# Nanobody changes at a helical surface of an Hpt domain-containing protein

The surface covered by the binder was a mostly helical patch of an Hpt domain-containing protein from Gammaproteobacteria. It mixed leucine, methionine and other nonpolar side chains with polar and acidic ones. The binder was a 113-residue nanobody (VHH).

Target sequence: MPDSINTQMVNDLKELMEDDFSILLETFISDANARLEDLQSAITNNDAEQLKQVAHAFKGSSANLGASKLSEICFSLENLGRESKLENAPAIYAELATEYHAVREYFTSLL

Starting nanobody: QVQLVESGGGLVQPGRSLRLSCAASGYDISDDIMAWYRQAPGKQRELVASIIGYGITNYADSVKGRFTISRDNGKNTVYLQMNSLKPEDTAVYYCNVFAVNYWGQGTQVTVSS

Predicted complex (target, then binder):
Amino acid sequence: MPDSINTQMVNDLKELMEDDFSILLETFISDANARLEDLQSAITNNDAEQLKQVAHAFKGSSANLGASKLSEICFSLENLGRESKLENAPAIYAELATEYHAVREYFTSLL
Amino acid sequence: QVQLVESGGGLVQPGRSLRLSCAASGYDISDDIMAWYRQAPGKQRELVASIIGYGITNYADSVKGRFTISRDNGKNTVYLQMNSLKPEDTAVYYCNVFAVNYWGQGTQVTVSS
Repeated sequence: MPDSINTQMVNDLKELMEDDFSILLETFISDANARLEDLQSAITNNDAEQLKQVAHAFKGSSANLGASKLSEICFSLENLGRESKLENAPAIYAELATEYHAVREYFTSLL
Repeated sequence: QVQLVESGGGLVQPGRSLRLSCAASGYDISDDIMAWYRQAPGKQRELVASIIGYGITNYADSVKGRFTISRDNGKNTVYLQMNSLKPEDTAVYYCNVFAVNYWGQGTQVTVSS
């Protein structure tokens, strides 16, 4: 599991939320899957504004669940969109996808 | 730089109410998961309430029905309304922002006859 997840706080939340915890994680995963598709489309279409906005949203939801490394990678993509430097975006997207799959595997193990 | 400042603690008799505030600066807490934890003497810190967005709240069984977490995004502040206080609620209360894992300094609540 990635060192970038605050597992103690996630476990605290799981115990507190009971059934609502599954809904929280399932919602995050569903949204994140869609955002990965949107990020790839933004890169393919050279759409810097969409890259910035989708990365910003993904950054926020990742941070809220203690996935700090995933959030930092999202921030890097957001900055590339802000600066219109999309030539570097495919490499950062690959890093994002790798980290997201690790985070998803961990969150799924808690369901 | 993020700072969280808790206030509103004090010494009260059982059955009374207190309202804790957690004011954030250097960070906009809108839409974040915010939590109240407490730590009694000699005990581990425990999560007592969380709020996600505007309407998803959860509470520890020991405080359900007595405590209410809420937020005022215009004041960048989270509250914990504590009713029907019991001696078992005596603790230092901390607020926390999950997104950045920042903690306040805590505010003491003492419930005693």

All structures and binding outcomes came from computation, and none was checked by experiment. Residues are numbered sequentially along each chain, not by an antibody scheme. Each mutant was made from, and compared with, the best design up to that point, called the reference.

## D32E/A99S

The first mutant lengthened an acidic side chain in CDR1 and added a hydroxyl in CDR3. The starting nanobody could not be placed reliably on the target, so neither original residue had assignable contacts. The predicted interaction suffered, and the start remained the reference. The mutant's placement was also uncertain, leaving the loss unexplained.

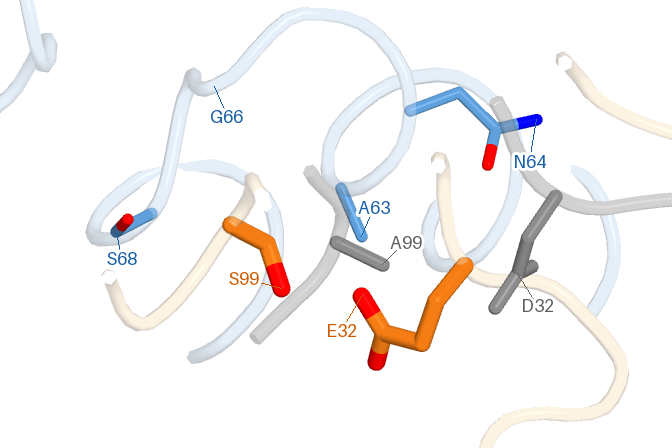
Binder changes D32E/A99S are shown with target A63, N64, G66 and S68, with old side chains gray, new ones orange and target residues blue. Each close-up shows one of several predicted models, with close polar atoms joined by dashes; the description keeps to bonds found in a majority of the models.

## G53L/N58R/A99S

Here A99S accompanied CDR2 changes from glycine to leucine and from asparagine to arginine, again with no earlier contacts to compare. Incorporating them was predicted to boost affinity, and this mutant became the reference.

The nanobody now had a defined position. L53 lay against target L24, S61, N64 and L65. R58 rested on target M17, hydrogen-bonded to the backbone of target L16 and M17, and formed salt bridges with target E18 and D20. S99 only grazed target M9 and N64. Added nonpolar surface and a positive charge beside acidic residues probably helped, although no change was isolated.

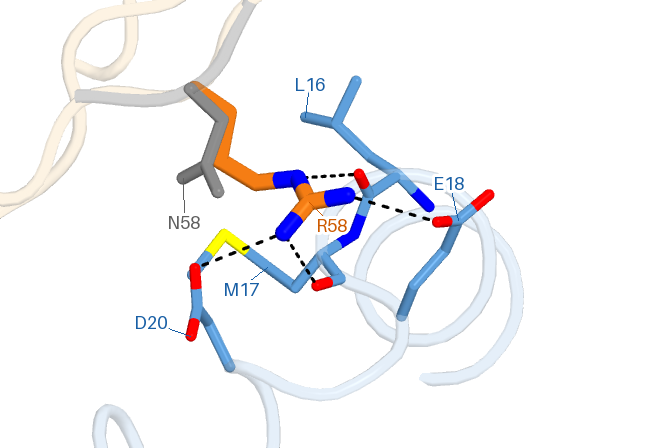
N58R is shown with target L16, M17, E18 and D20, with the old binder superimposed on the new pose.

## S50L/L53F/R58Y

These CDR2 changes replaced S50, which lightly touched target L16, together with L53, beside target L24 and L65, and the salt-bridging R58. The predicted effect on binding was unfavorable, and the reference stood. No dependable binding geometry emerged. Tyrosine could not supply arginine's charge, and phenylalanine may have fitted poorly in leucine's space.

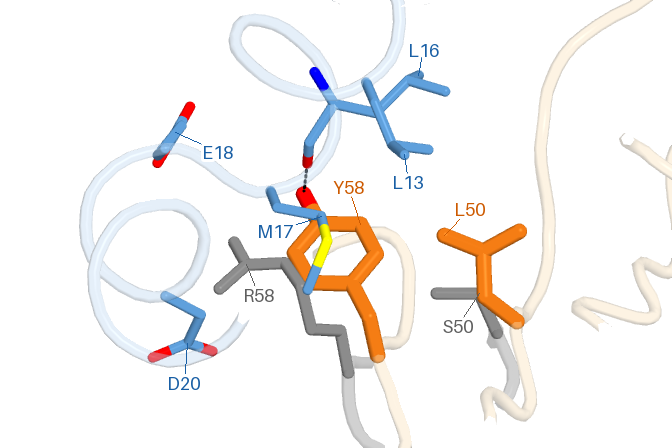
S50L and R58Y are shown with target L13, L16, M17, E18 and D20.

## Y54K/S99Y

Y54 in CDR2 had lain across target L24, T27, F28 and D31, while S99 skimmed target M9 and N64. In the calculations, Y54K/S99Y was predicted to weaken binding greatly and was not kept. The new contacts were uncertain. Lysine might have complemented target D31 but lacked a broad ring to cover the neighboring side chains, and tyrosine may have crowded position 99.

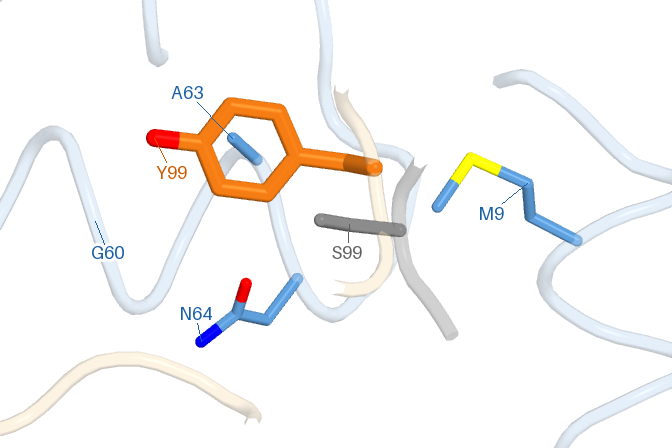
S99Y appears with target M9, G60, A63 and N64.

## D31Y/I33K/R58I

In CDR1, binder D31 had brushed target N64, while I33 contacted target L13 and made a backbone hydrogen bond to target N64. R58 had paired with target E18 and D20. With D31Y/I33K/R58I, modelled binding worsened sharply, and the reference was retained. The complex was poorly defined. Placing a charge beside a target leucine while removing one from an acidic site probably mismatched both surfaces.

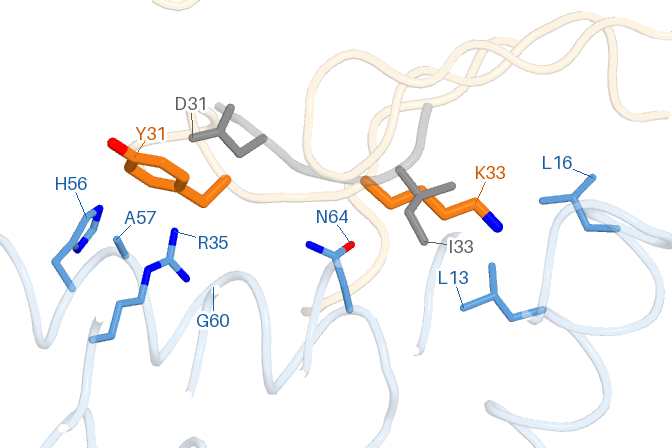
Binder changes D31Y and I33K appear with target residues including L13, L16, G60 and N64.

## D32G/Y54F/R58S

This mutant removed the D32 side chain, marginally in contact with target N64, the hydroxyl of Y54, whose neighbors included target D31, and the salt-bridging group of R58. Its computed interaction with the target suffered, and it was set aside. It could not be positioned with confidence. Lost charge pairing was a plausible cause, but the effects of the missing hydroxyl and a more flexible CDR1 could not be separated from it.

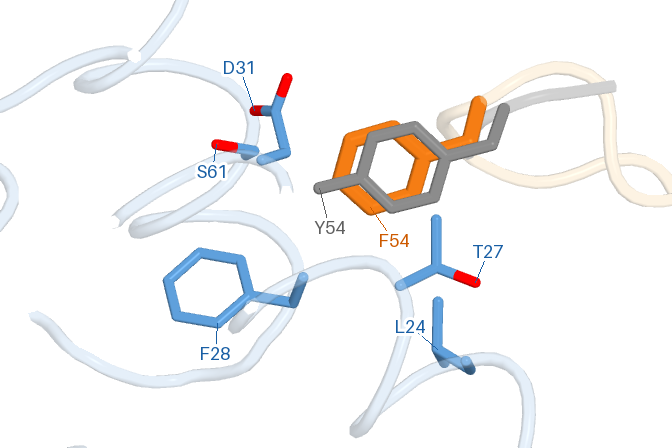
Y54F is drawn with target L24, T27, F28, D31 and S61.

## D32N/L53Y/I56M

D32 had sat at the margin by target N64, and I56 in CDR2 had loosely approached target M17, D20, I23 and L24. L53 had fitted against target L24, S61, N64 and L65. Incorporating D32N/L53Y/I56M was expected to reduce affinity, so the reference stayed. No new contacts could be assigned. As with phenylalanine, an aromatic ring may have been too bulky at position 53.

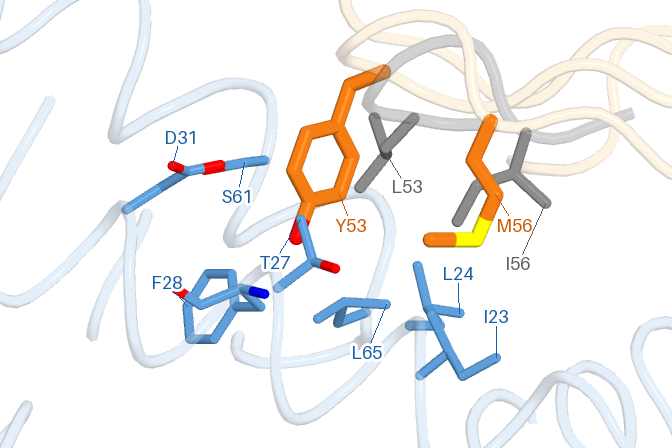
L53Y and I56M are drawn with target residues including I23, L24, F28, S61 and L65.

## I33L/F98S

I33 had touched target L13, and F98 in CDR3 had covered target M9, D12 and L13. The predicted effect of I33L/F98S was strongly unfavorable, and neither change was kept. The mutant's orientation was unresolved. Serine probably left the nonpolar surface under F98 uncovered, although the different branching of leucine at position 33 could also have mattered.

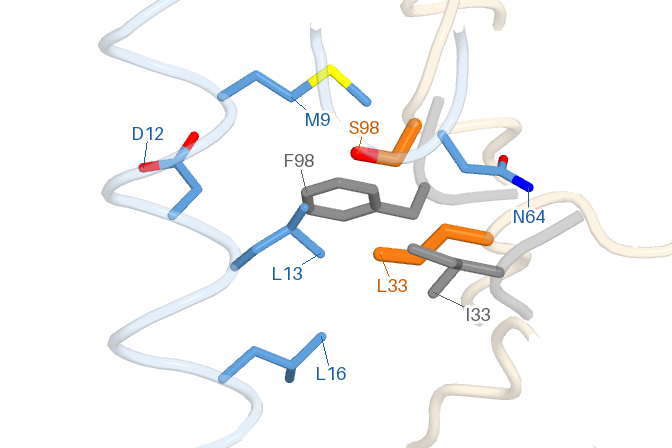
I33L/F98S is shown with target M9, D12, L13, L16 and N64.

## I33P/L53Y/R58F

These changes affected I33, with its backbone hydrogen bond to target N64, L53, beside target L24 and S61, and R58, paired with target E18 and D20. The calculations predicted much weaker binding, leaving the reference in place. No reliable complex was obtained. Proline, which restricts the backbone and lacks an amide hydrogen, may have disturbed CDR1, adding to the bulk at position 53 and the lost charge at 58.

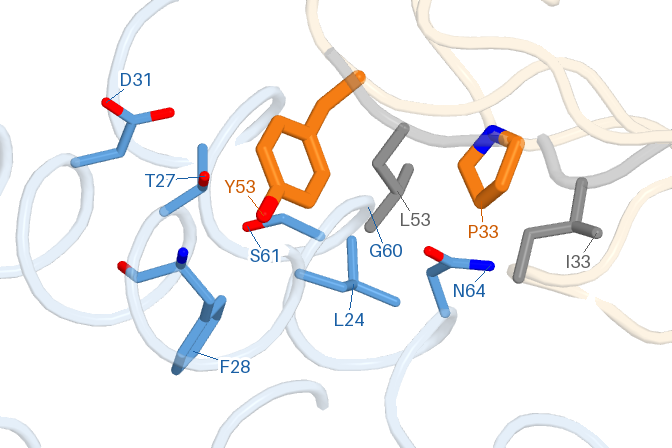
I33P and L53Y are shown with target residues including L24, F28, S61 and N64.

## D31S/F98Y

Binder D31 had made only glancing contact with target N64, whereas F98 had rested on target M9, D12 and L13. With D31S/F98Y, predicted binding worsened, and the mutant was dropped. Its contacts could not be established. A hydroxyl may have been poorly accommodated near the target's methionine and leucine, though a cost from D31S was not excluded.

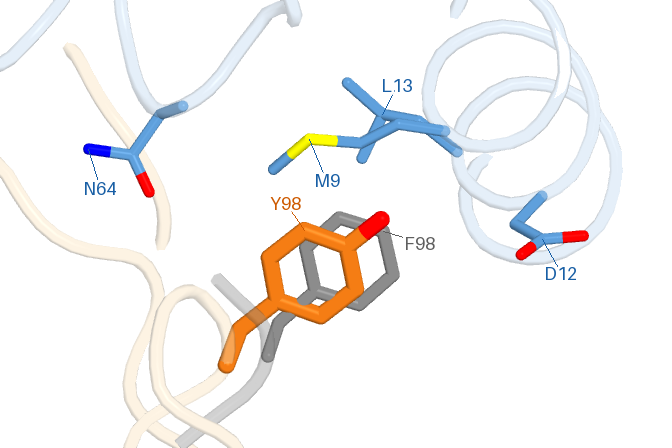
F98Y appears with target M9, D12, L13 and N64.

## D32E/T57I

D32 had just reached target N64, and T57 in CDR2 had no persistent target contact. The predicted interaction benefited from D32E/T57I, and both changes entered the reference.

E32 still only brushed target N64, and I57 found no consistent partner, so these contacts did not explain the gain. An indirect effect on loop shape was possible. D32E had also appeared in the unfavorable first mutant, in a different background, and neither change could be credited alone.

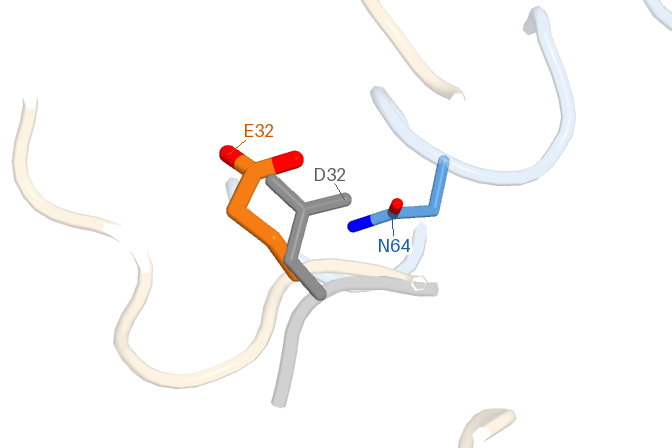
D32E appears beside target N64.

## E32N/S50W/Y54H

E32 and S50 had lightly touched target N64 and L16, respectively, while Y54 spanned target L24, T27, F28 and D31. Incorporating E32N/S50W/Y54H was predicted to reduce affinity greatly, and the reference was unchanged. The binding arrangement became uncertain. Tryptophan may have exceeded the space at position 50, and histidine offered a smaller, more polar ring at 54.

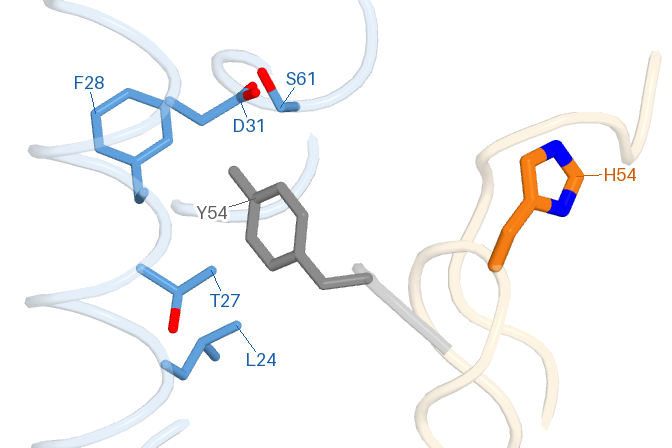
Y54H is shown with target L24, T27, F28, D31 and S61, with the mutant superimposed on the reference pose.

## Y54R/F98I/S99V

This mutant replaced the ring of Y54, against target L24 and F28, and that of F98, against target M9 and L13. It also altered S99, which by now sat against target N64. The computed effect was highly unfavorable, and the changes were discarded. No trustworthy placement was found. Losing flat aromatic surfaces from both CDR2 and CDR3 was a likely reason.

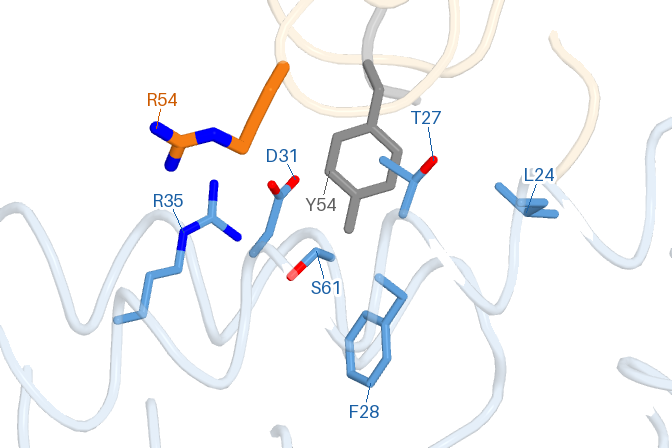
Y54R is drawn with target L24, T27, F28, D31, R35 and S61.

## I33A/Y54G/F98Y

I33 had touched and hydrogen-bonded to target N64, Y54 had covered the patch around target F28, and F98 had contacted target M9, D12 and L13. In the calculations, I33A/Y54G/F98Y was predicted to weaken binding severely and was not carried forward. The model gave no firm contacts. Alanine and glycine probably left gaps at the interface, and F98Y again accompanied a loss.

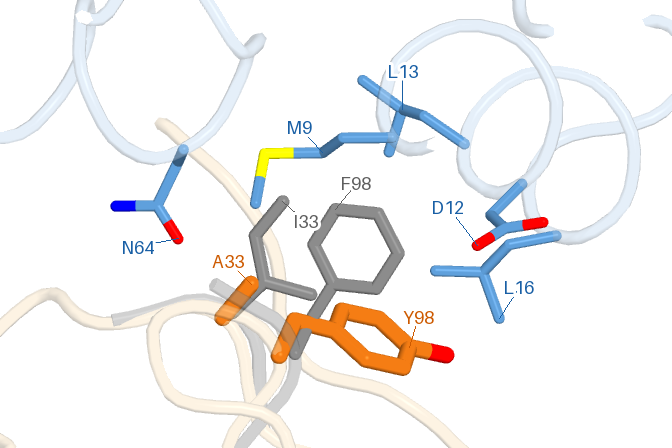
I33A and F98Y are drawn with target M9, D12, L13, L16 and N64, with the mutant overlaid on the reference pose.

## L53K/Y54N/R58N

Within CDR2, L53 had met target S61, N64 and L65, Y54 the patch around target F28, and R58 the acidic stretch at target E18 and D20. With L53K/Y54N/R58N, modelled binding worsened markedly, so the reference held. The nanobody no longer had a well-defined position. These polar replacements probably sacrificed nonpolar contact and charge pairing together.

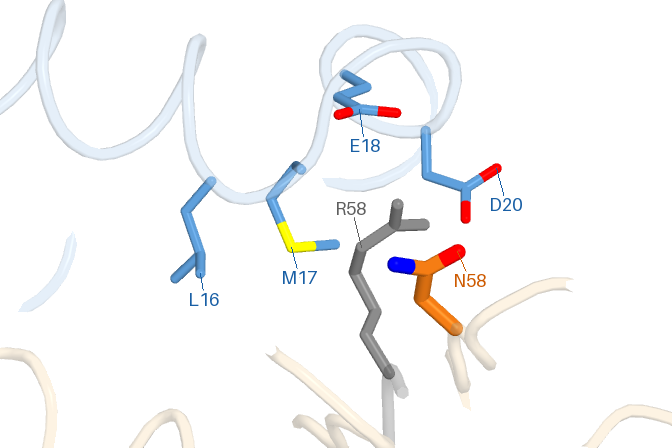
R58N is shown with target L16, M17, E18 and D20.

## S50L/I52V

S50 had only grazed target L16, while its CDR2 neighbor I52 contacted target L16, M17 and L24. The modelled interaction benefited from S50L/I52V, and this mutant became the reference.

L50 now lay against target L16, and the shorter V52 gave up that contact but kept target M17 and L24. Elsewhere, I33 settled against target L13, I56 against target L24 and R58 against target E18, while L53 lost its contact with target L65. Leucine may have filled space that serine left open, with valine making room, although neither was tested alone. This suggested that the loss with S50L/L53F/R58Y arose from the other changes, or that L50 needed a smaller neighbor.

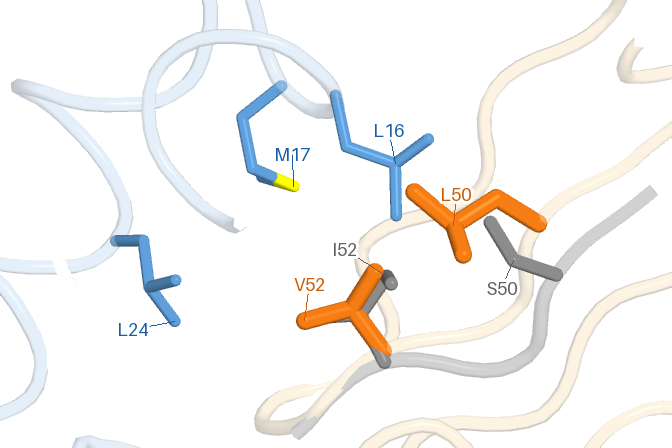
S50L/I52V is shown with target L16, M17 and L24.

## L53R/Y54F/F98L

L53 had adjoined target S61 and N64, Y54 retained its patch around target F28, and F98 covered target M9, D12, L13 and L16. Incorporating L53R/Y54F/F98L was expected to reduce affinity substantially, and the reference was kept. The mutant's contacts were indeterminate. A long, charged side chain at position 53 and the loss of the ring at 98 were plausible causes, while the role of Y54F again remained unclear.

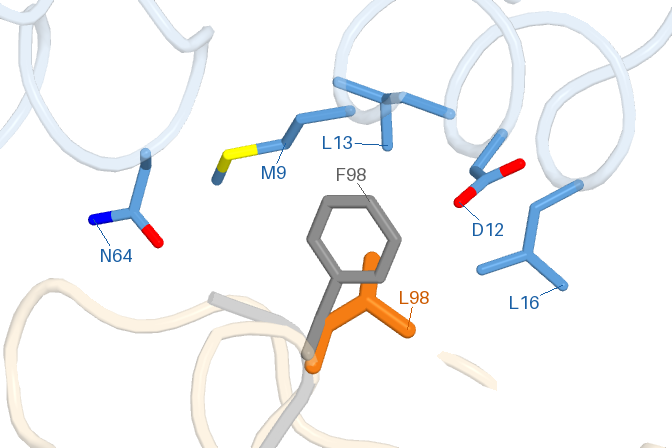
F98L appears with target M9, D12, L13, L16 and N64, with the mutant overlaid on the reference pose.

## D31T/Y54H/I56Y

Binder D31 had formed a backbone hydrogen bond to target N64, Y54 had covered target L24, T27, F28 and D31, and I56 had touched target L24. The predicted effect of D31T/Y54H/I56Y was strongly unfavorable, and the reference stood.

T31 preserved the backbone bond. H54 touched and hydrogen-bonded to target D31 but no longer covered target L24, T27 or F28. Y56 left target L24 for target M17 and D20, hydrogen-bonding to the latter. V52 also lost contact with target M17, L53 lost contact with target N64, and R58 lost its bond to the target L16 backbone. The new hydrogen bonds apparently did not compensate for these losses, many of them on nonpolar surface.

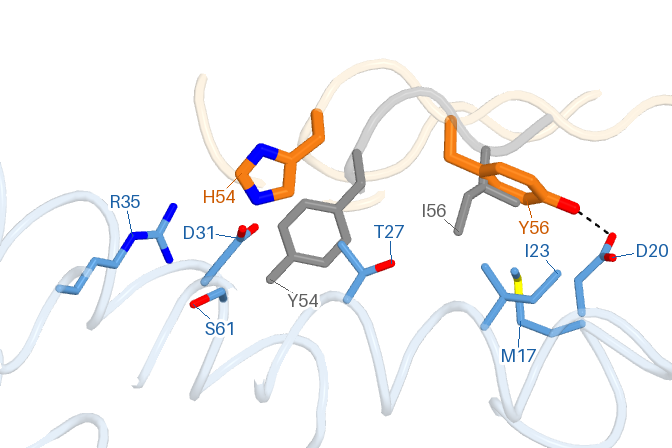
Y54H and I56Y appear with target residues including M17, D20, T27 and D31.

## The resulting design and the target's preferences

The best design overall was the S50L/I52V mutant, which differed from the start by D32E/S50L/I52V/G53L/T57I/N58R/A99S. It was predicted to bind far better than the start, with a confidently modelled interface.

Final nanobody: QVQLVESGGGLVQPGRSLRLSCAASGYDISDEIMAWYRQAPGKQRELVALIVLYGIIRYADSVKGRFTISRDNGKNTVYLQMNSLKPEDTAVYYCNVFSVNYWGQGTQVTVSS

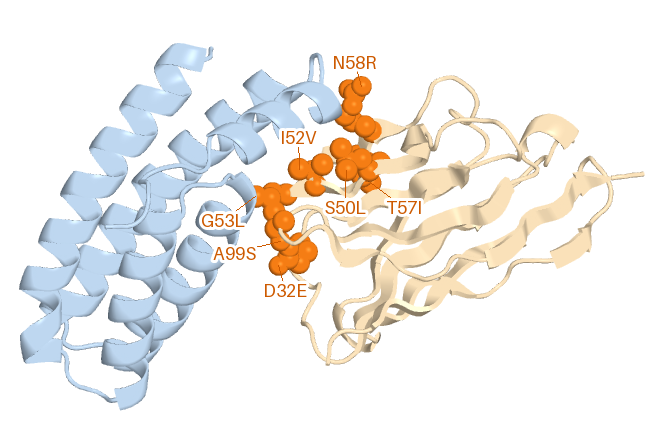
The whole final complex is shown with the target pale blue, the binder pale orange and side chains that differ from the start as orange spheres.

The predictions favored a binder that covered the target's nonpolar helical surface and paired a positive charge with the adjoining acidic residues. CDR2 carried much of the interface. Medium-sized aliphatic side chains suited positions 50, 52 and 56, which together with framework L47 covered target L16, M17 and L24. Leucine suited position 53, by target S61 and N64, and tyrosine suited 54, across target L24, T27, F28 and D31. Arginine at 58 engaged both the target backbone and target E18 and D20. Outside CDR2, F98 covered target M9, D12, L13 and L16, I33 contacted target L13, and binder D31 and I33 made backbone hydrogen bonds to target N64.

The predictions disfavored mutants with aromatic or positively charged residues at position 53, neutral residues at 58, tryptophan at 50, residues larger than serine at 99, or any tested replacement of I33, Y54 or F98. Because changes always came in combination, these preferences remained inferences. Overall, the predictions favored preserving the aromatic contacts and salt bridges while refining the aliphatic fit around them, without trading nonpolar coverage for extra hydrogen bonds.